The target is the TATA-box-binding protein from the TACK group of archaea.

Target sequence: MMLGELAIKIENVVASGALKNKIDLNAVIKMFPEAEYRPKKFPGVILRVKQPTATFLIFCSGKIVCVGAGSEREAETALRKLIRRLEDGGVLIAGEPDIQIKNVVASANLGGSVDLLRLYESTREMRGRVMYEPDQFPGLIYRMERPRAVLLIYSNGRLVCVGARREKDVHDAILKIHHELETKKLIYRG

Starting binder, a nanobody: EVQLVESGGGTVQPGGSLRLSCEVSGTDFRPILDGWDRQAPGKQRELVATISSRSKTTYADSVKGRFAISRDKDKNTVYLEMNNLKPEDTAVYYCDVLYFSKKSKLPNRSWGQGTQVTVSS

Backbone model:
Amino acid sequence: MMLGELAIKIENVVASGALKNKIDLNAVIKMFPEAEYRPKKFPGVILRVKQPTATFLIFCSGKIVCVGAGSEREAETALRKLIRRLEDGGVLIAGEPDIQIKNVVASANLGGSVDLLRLYESTREMRGRVMYEPDQFPGLIYRMERPRAVLLIYSNGRLVCVGARREKDVHDAILKIHHELETKKLIYRG
Amino acid sequence: EVQLVESGGGTVQPGGSLRLSCEVSGTDFRPILDGWDRQAPGKQRELVATISSRSKTTYADSVKGRFAISRDKDKNTVYLEMNNLKPEDTAVYYCDVLYFSKKSKLPNRSWGQGTQVTVSS
């Protein structure tokens, strides 16, 4: 197996930070005039930053969500930087914030076309976990338990992995499905 | 990106009913598969129900016949009607949506923060 041929790319990482205290969103808007707050449409403050590029969703409960980061490290760094800026601007930070990676989205290429109908038929025992309704969505939806992730498999060999909590789990999930497809001879390279 | 807010949880006695709502906010997305998961204390998260874009539903065996999933496309809201609730239904319930992002041109998945359901006498 040539792992580099899978062309795995991390497309998006979502992380959250939970403060022990509530956040005054009006204070956040004053600190960041560029922030958007439209509570009729969305209950949090939306703040876009550039270095590194990310979007923060800030809730009065003390929850902060970072979306659009390119890696776990970038997401964690962006969250810690924002929390420090909030603290510097007068927001009380009680204890260590609880930072968790919530979602990692990645894409990959299997290096050949995939017979999705045969894959679906070979996974009948996984009812509710494997779905293929091509008239509604062209990919096969594969809910993997170990590691926990959802794989979207397209007949042209494109693969999207969503819902993993770690970059390692993305790699493990993609390698696992690749091995299953190879073992079942479902990838056609000719 | 797409954000989810669950509501409708609470405490009920066995045999009671609850309706959970999941309001999906965001623009420029197309739903692929909506659903509800739950996680009881000390247990792994489990799939409860799904509804496809063609309104085809699936249910975990433990809730079949008691729970009903539905969707209001106009309000971008997913519902879970829970009837004849049992103590083993006690869990945090998460709205779980798989969608296509028109902005990123990629599939994506989002969960909400969860809403607590407690069934106790």
């Amino acid at each position: 197996m040539m792992l580099g041929e899978l062309a795995i790319k991390i497309e998006n990482v979502v992380a959250s930070g939970a403060l022990k205290n509530k956040i005054d969103l009006n204070a956040v808007i004053k600190m960041f005039p560029e922030a958007e707050y439209r509570p009729k449409k969305f209950p949090g403050v939306i703040l876009r930053v550039k270095q590194p590029t990310a979007t923060f969703l800030i809730f009065c409960s003390g929850k902060i969500v970072c979306v659009g980061a390119g890696s776990e490290r970038e997401a964690e760094t962006a969250l810690r930087k924002l929390i420090r800026r909030l603290e510097d601007g007068g927001v009380l930070i009680a204890g260590e914030p609880d930072i968790q990676i919530k979602n990692v989205v990645a894409s990959a290429n299997l290096g050949g076309s995939v017979d999705l109908l045969r894959l679906y038929e070979s996974t009948r025992e996984m009812r509710g976990r494997v779905m293929y309704e091509p008239d509604q969505f062209p990919g096969l939806i594969y809910r993997m338990e170990r590691p926990r992730a959802v794989l979207l498999i397209y007949s042209n060999g494109r693969l999207v992995c969503v819902g993993a909590r770690r970059e390692k789990d993305v790699h493990d999930a993609i390698l696992k499905i690749h091995h299953e497809l190879e073992t079942k001879k479902l990838i056609y390279r000719g | 990106e797409v954000q989810l807010v669950e509501s409708g949880g609470g405490t009920v006695q066995p045999g009671g009913s609850l309706r959970l709502s999941c309001e999906v906010s965001g623009t420029d997305f197309r739903p692929i598969l909506d659903g509800w998961d739950r996680q009881a204390p000390g247990k792994q998260r489990e799939l409860v129900a799904t509804i496809s874009s063609r309104s085809k539903t699936t249910y975990a065996d433990s809730v079949k016949g008691r729970f009903a999933i539905s969707r209001d496309k106009d309000k971008n809201t997913v519902y879970l009607e829970m009837n004849n609730l049992k103590p083993e239904d006690t869990a945090v319930y998460y709205c779980d949506v798989l969608y296509f992002s028109k902005k990123s041109k990629l599939p994506n998945r989002s969960w909400g923060q969860g809403t607590q359901v407690t069934v106790s006498s």

Every structure here, and every gain, loss or lack of change in binding, is a computed estimate rather than a measurement.

## Design 1: S104R

S104, in the binder's CDR3 loop, has no lasting contact with the target. Swapping it for arginine is predicted to improve binding. R104 only grazes target E11, N12, V67 and G68, so the gain may reflect loose attraction to the acidic E11. This design becomes the template, the best so far, on which further swaps are made.

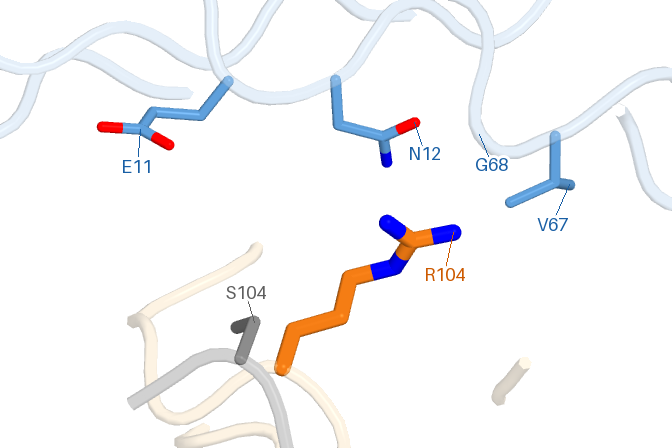
Binder swap S104R, with the old side chain gray, the new one orange, and target E11, N12, V67 and G68 blue. Throughout, dashed lines are the polar contacts of just the one model drawn; a bond that most other predictions lack is treated as absent in the text.

## Design 2: N108K

In the template, CDR3 residue N108 hydrogen-bonds to target N103. Lysine here is predicted to impair binding. K108 finds no stable partner, probably because it is too long to reproduce the short amide's bond. N108 stays.

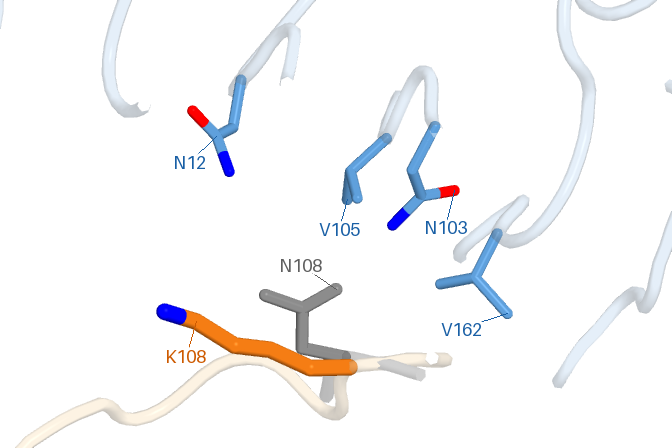
N108K beside target N12, N103, V105 and V162.

## Design 3: R104K

Lysine replaces the binder arginine that skims target E11, N12, V67 and G68. Predicted binding is about unchanged. K104 makes no persistent contact, suggesting that positive charge matters more here than any particular touch. The template keeps R104.

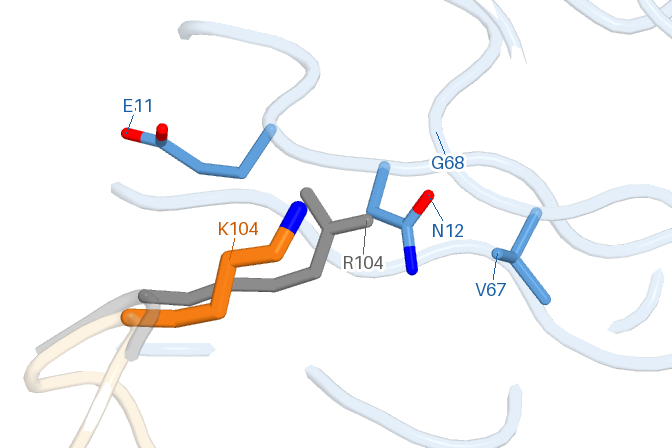
R104K near target E11, N12, V67 and G68.

## Design 4: L33Q

L33, in CDR1, rests against target M131. The swap to glutamine is predicted to improve binding. Q33 keeps that contact and adds a hydrogen bond to target R143, so a polar tip seems to suit this border between greasy and charged surface. Binder R54 and T58 also gain contacts with target E133 and G128, respectively. Q33 joins the template.

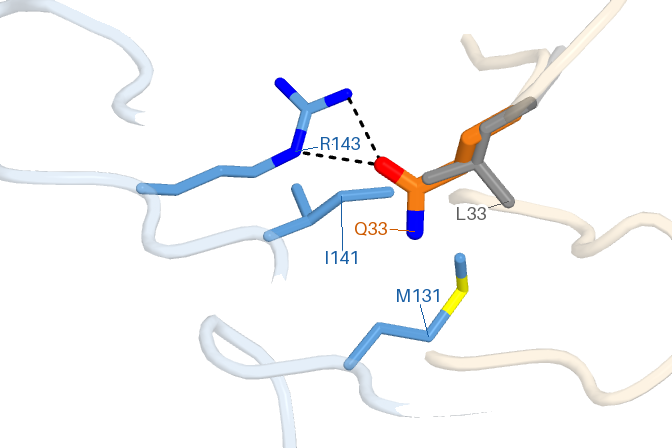
L33Q with target M131, I141 and R143.

## Design 5: R54Y and R104Y

CDR2 residue R54 lies against target E133 and Q136 and forms a salt bridge with D135, while binder R104 brushes target E11, N12 and G68. Together, the tyrosines are predicted to impair binding greatly, and neither is kept. Y54 retains only Q136, and Y104 remains peripheral. Losing positive charge near acidic target residues is a plausible cause, though the swaps' shares cannot be separated.

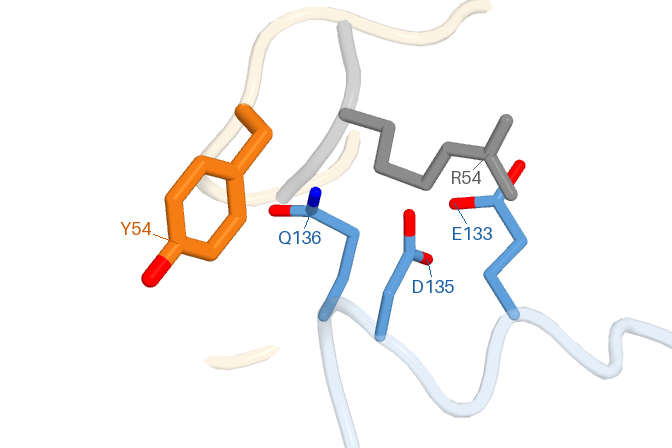
R54Y beside target E133, D135 and Q136.

## Design 6: P107F and N108Q

In CDR3, P107 sits on target L152 and V160, and N108 bonds to target N103. This pair of swaps is predicted to impair binding severely. F107 additionally reaches target F137 and Y154, while Q108 bonds to target N12 instead. The wider contact apparently cannot make up for losing proline's rigidity, the N103 bond, or both. The template stands.

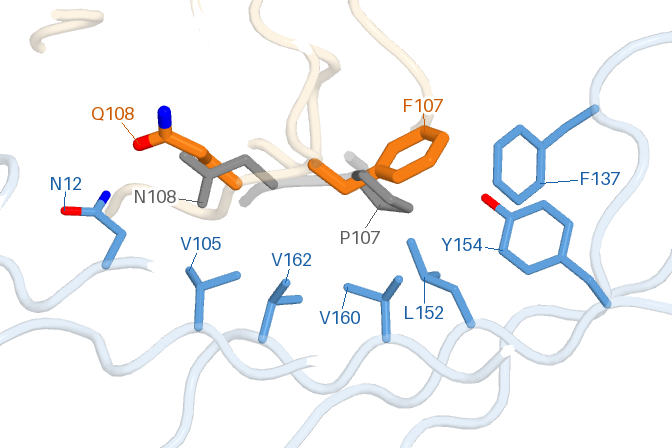
P107F and N108Q among target N12, F137, L152, Y154 and V160.

## Design 7: S53Y and R104L

Binder S53 touches target Q136, and binder R104 lightly meets target E11, N12 and G68. The combination is predicted to impair binding and is dropped. Y53 finds no partner beyond Q136 despite its size, and L104 settles against N12. The lost charge may be responsible, but this design does not isolate it.

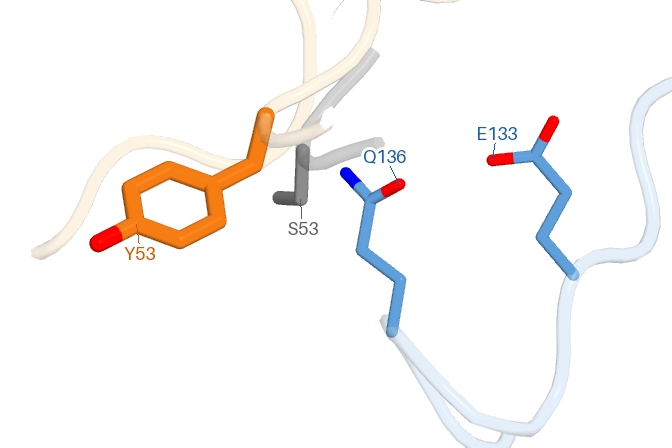
S53Y near target E133 and Q136.

## Design 8: P107G and R109G

Binder P107 covers target L152 and V160. Binder R109 lies on target V150 and V162, close to the positive R143 and R148, and its backbone bonds to N103. Glycine at both positions is predicted to impair binding sharply. Neither glycine holds a contact, and the binder shifts on the target. Stripping these side chains probably uncovers the hydrophobic strands and loosens CDR3. Both swaps are discarded.

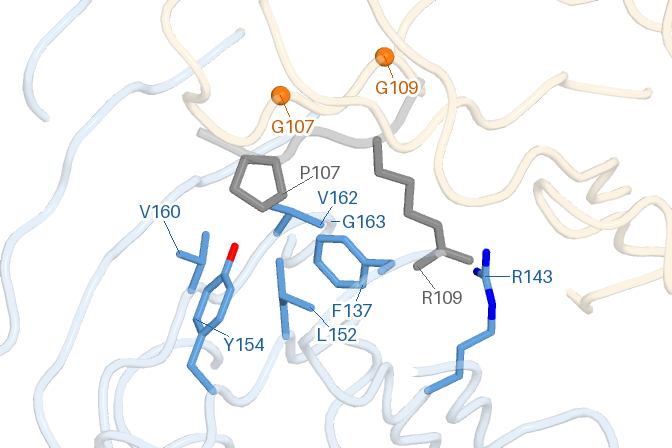
P107G and R109G with target R143, L152, V160 and V162.

## Design 9: R104L

Leucine alone now replaces R104, the binder residue at the fringe of target E11, N12 and G68. The swap is predicted to impair binding. L104 makes firmer contact with N12, yet fares worse than arginine, whereas lysine does about as well. This supports a preference for positive charge, and R104 remains.

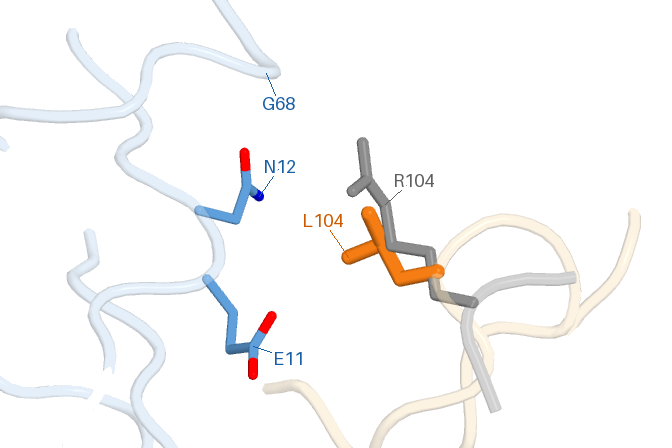
R104L beside target E11, N12 and G68.

## Design 10: I32Y

CDR1 residue I32 nestles against target F137 and I141. Tyrosine is predicted to impair binding by a wide margin. Y32 keeps F137 but loses I141, and binder Q3 leaves target F42. The long, polar-tipped ring probably fits this hydrophobic patch less well than a compact, branched chain. I32 is retained.

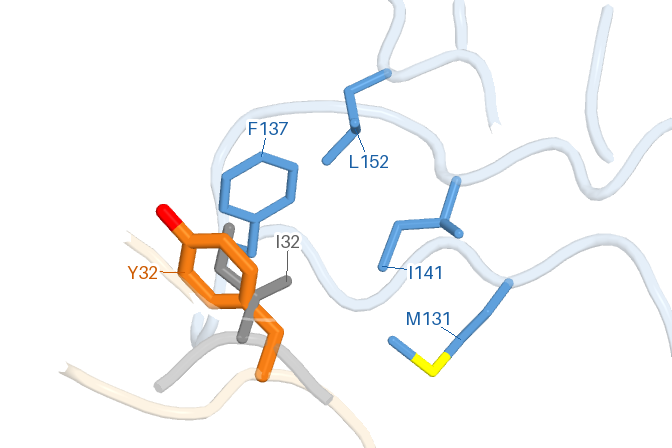
I32Y among target M131, F137, I141 and L152.

## Design 11: L106Y and R109N

Binder L106 touches target E11 and V160, while binder R109 contacts target N103, V150 and V162. The two swaps are predicted to leave binding much as it is. Y106 keeps only V160. N109 loses the backbone bond to N103 but hydrogen-bonds to target R148 and lies across V150, V162 and G163. Binder D96 also gains a salt bridge to R148. Gains and losses may cancel, and the template is unchanged.

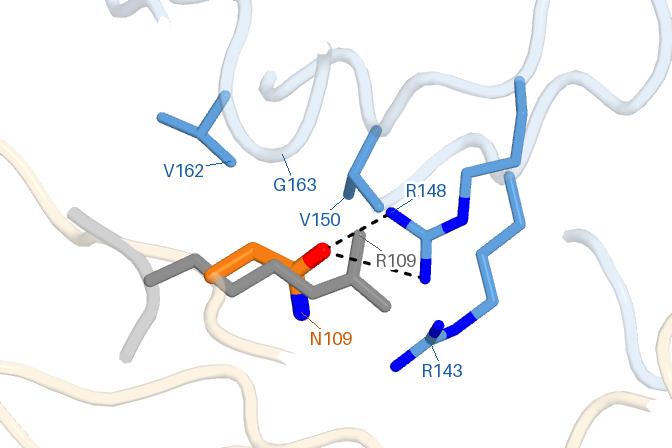
R109N with target R143, R148, V150, V162 and G163.

## Design 12: T58Q and R104T

T58, in CDR2, leans on target G128, and binder R104 grazes the target around E11. Swapping both is predicted to impair binding, so neither change is adopted. Q58 adds a hydrogen bond to the backbone of target R127, while T104 has no stable contact. The missing charge at 104 may outweigh the new bond.

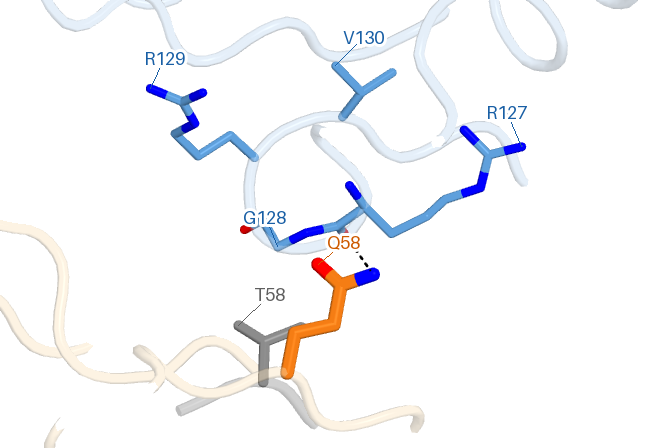
T58Q alongside target R127, G128, R129 and V130.

## Design 13: P107K

Lysine replaces the binder proline seated on target L152 and V160. This single swap is predicted to impair binding drastically. The variant cannot be placed reliably on the target, so its contacts are unknown. A flexible, charged chain probably suits neither the nonpolar surface nor the loop's shape. P107 stays.

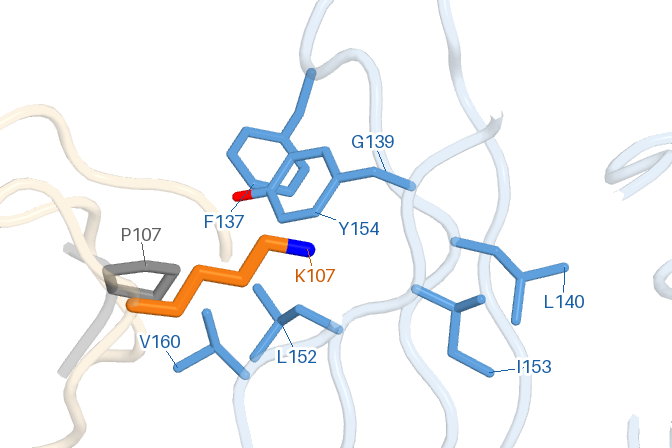
P107K, overlaid on the template's pose, with target F137, L152, Y154 and V160.

## Design 14: S52H and R109I

CDR2 residue S52 touches target M131 and hydrogen-bonds to E133. Binder R109 rests on target V150 and V162, near the like charges of R143 and R148. Together these swaps are predicted to improve binding, and both enter the template.

H52 spreads over target M131, E133 and Q136, and binder K56 gains a salt bridge to E133. I109 keeps V162 and the backbone bond to target N103. Relief of charge repulsion, with that bond intact, is a likely contributor, although this design alone cannot assign the credit.

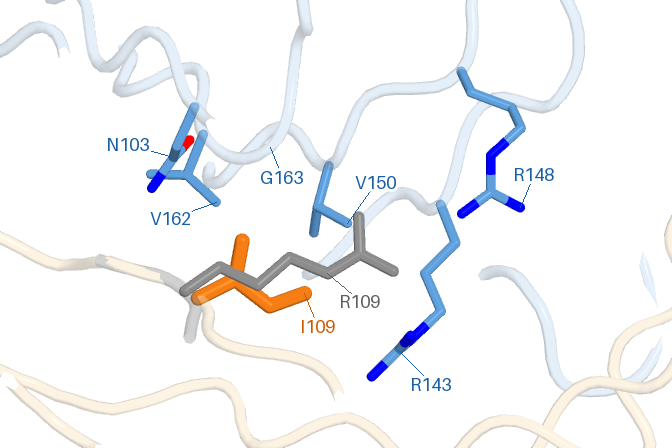
R109I among target N103, R143, R148, V150 and V162.

## Design 15: K56R

Binder K56 lies along target M131 and pairs with E133. With arginine, predicted binding holds level. R56 preserves both interactions and adds a hydrogen bond to target Y120, to no evident benefit. Either positive residue seems adequate, and the template keeps lysine.

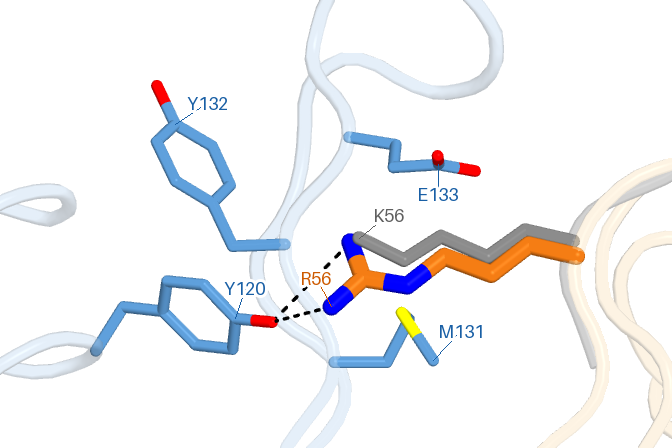
K56R with target Y120, M131, Y132 and E133.

## Design 16: R54M

In this template, binder R54 touches target Q136 and bonds to it through its backbone. Methionine is predicted to have little effect on binding. M54 loses those contacts, which suggests they contribute little in this setting. The swap is not carried forward.

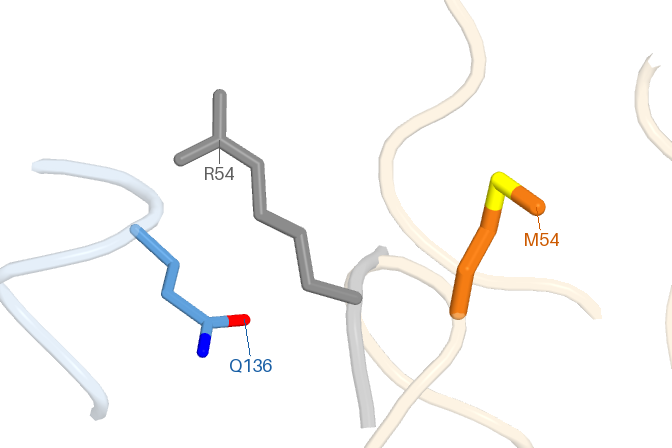
R54M next to target Q136.

## Design 17: D34H

D34, in CDR1, only just reaches target R143. No appreciable change in binding is predicted for histidine. H34 is similarly marginal, which may explain the tolerance, and new contacts from binder T50 and T58 bring no net gain. D34 remains.

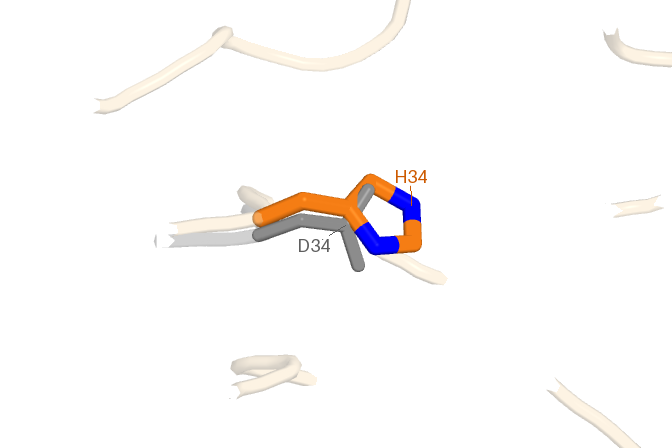
D34H on the binder, with no target residue close enough to be drawn.

## Design 18: H52S

Binder H52, which contacts target M131, E133 and Q136, reverts to serine while I109 stays. Binding is predicted to remain about the same. S52 regains its hydrogen bond to E133, and binder K56 loses its salt bridge. Since histidine appears dispensable, the gain in design 14 probably comes mainly from R109I. The template keeps H52.

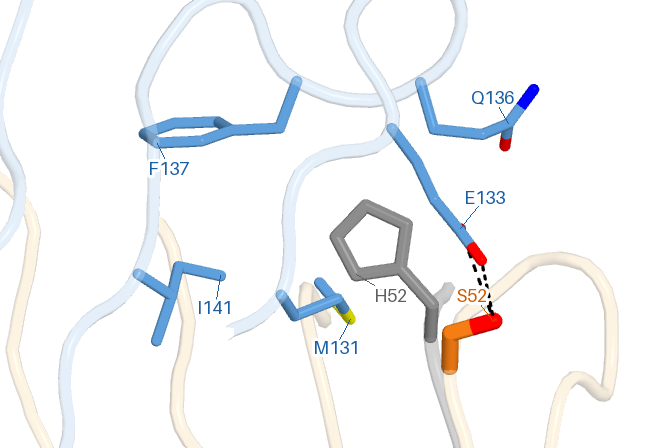
H52S among target M131, E133, Q136, F137 and I141.

## The final design and what the target favors

The best overall is design 14, carrying L33Q, S52H, S104R and R109I. Together these swaps are predicted to improve binding greatly over the start, and the interface is modelled with confidence.

Final sequence: EVQLVESGGGTVQPGGSLRLSCEVSGTDFRPIQDGWDRQAPGKQRELVATIHSRSKTTYADSVKGRFAISRDKDKNTVYLEMNNLKPEDTAVYYCDVLYFSKKRKLPNISWGQGTQVTVSS

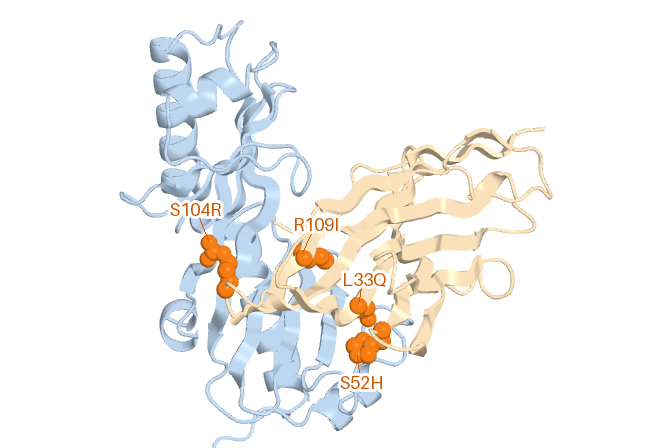
The final complex, with the target pale blue, the binder pale orange, and side chains that differ from the start as orange spheres.

The predictions favor compact hydrophobic side chains over the target's nonpolar surface: binder I32 on target F137, L98 on I141, V150 and L152, P107 on L152 and V160, and I109 on V162. L98 is never varied, so its role is inferred from contacts alone. Alongside these, the predictions favor binder amides that reach hydrogen-bond partners, Q33 to target R143 and N108 to target N103.

The preferred charge depends on location. Arginine or lysine suits binder position 104, near target E11, and either serves at 56, near target E133. At 109, beside target R143 and R148, an uncharged residue that preserves both packing and the backbone bond is favored. Binder positions 34, 52 and 54 tolerate the single swaps tried.

The predictions argue against tyrosine at binder position 32, lysine at 107 or 108, and loss of the positive charge at 104. Every design that replaces P107, alone or in a pair, is predicted to impair binding greatly.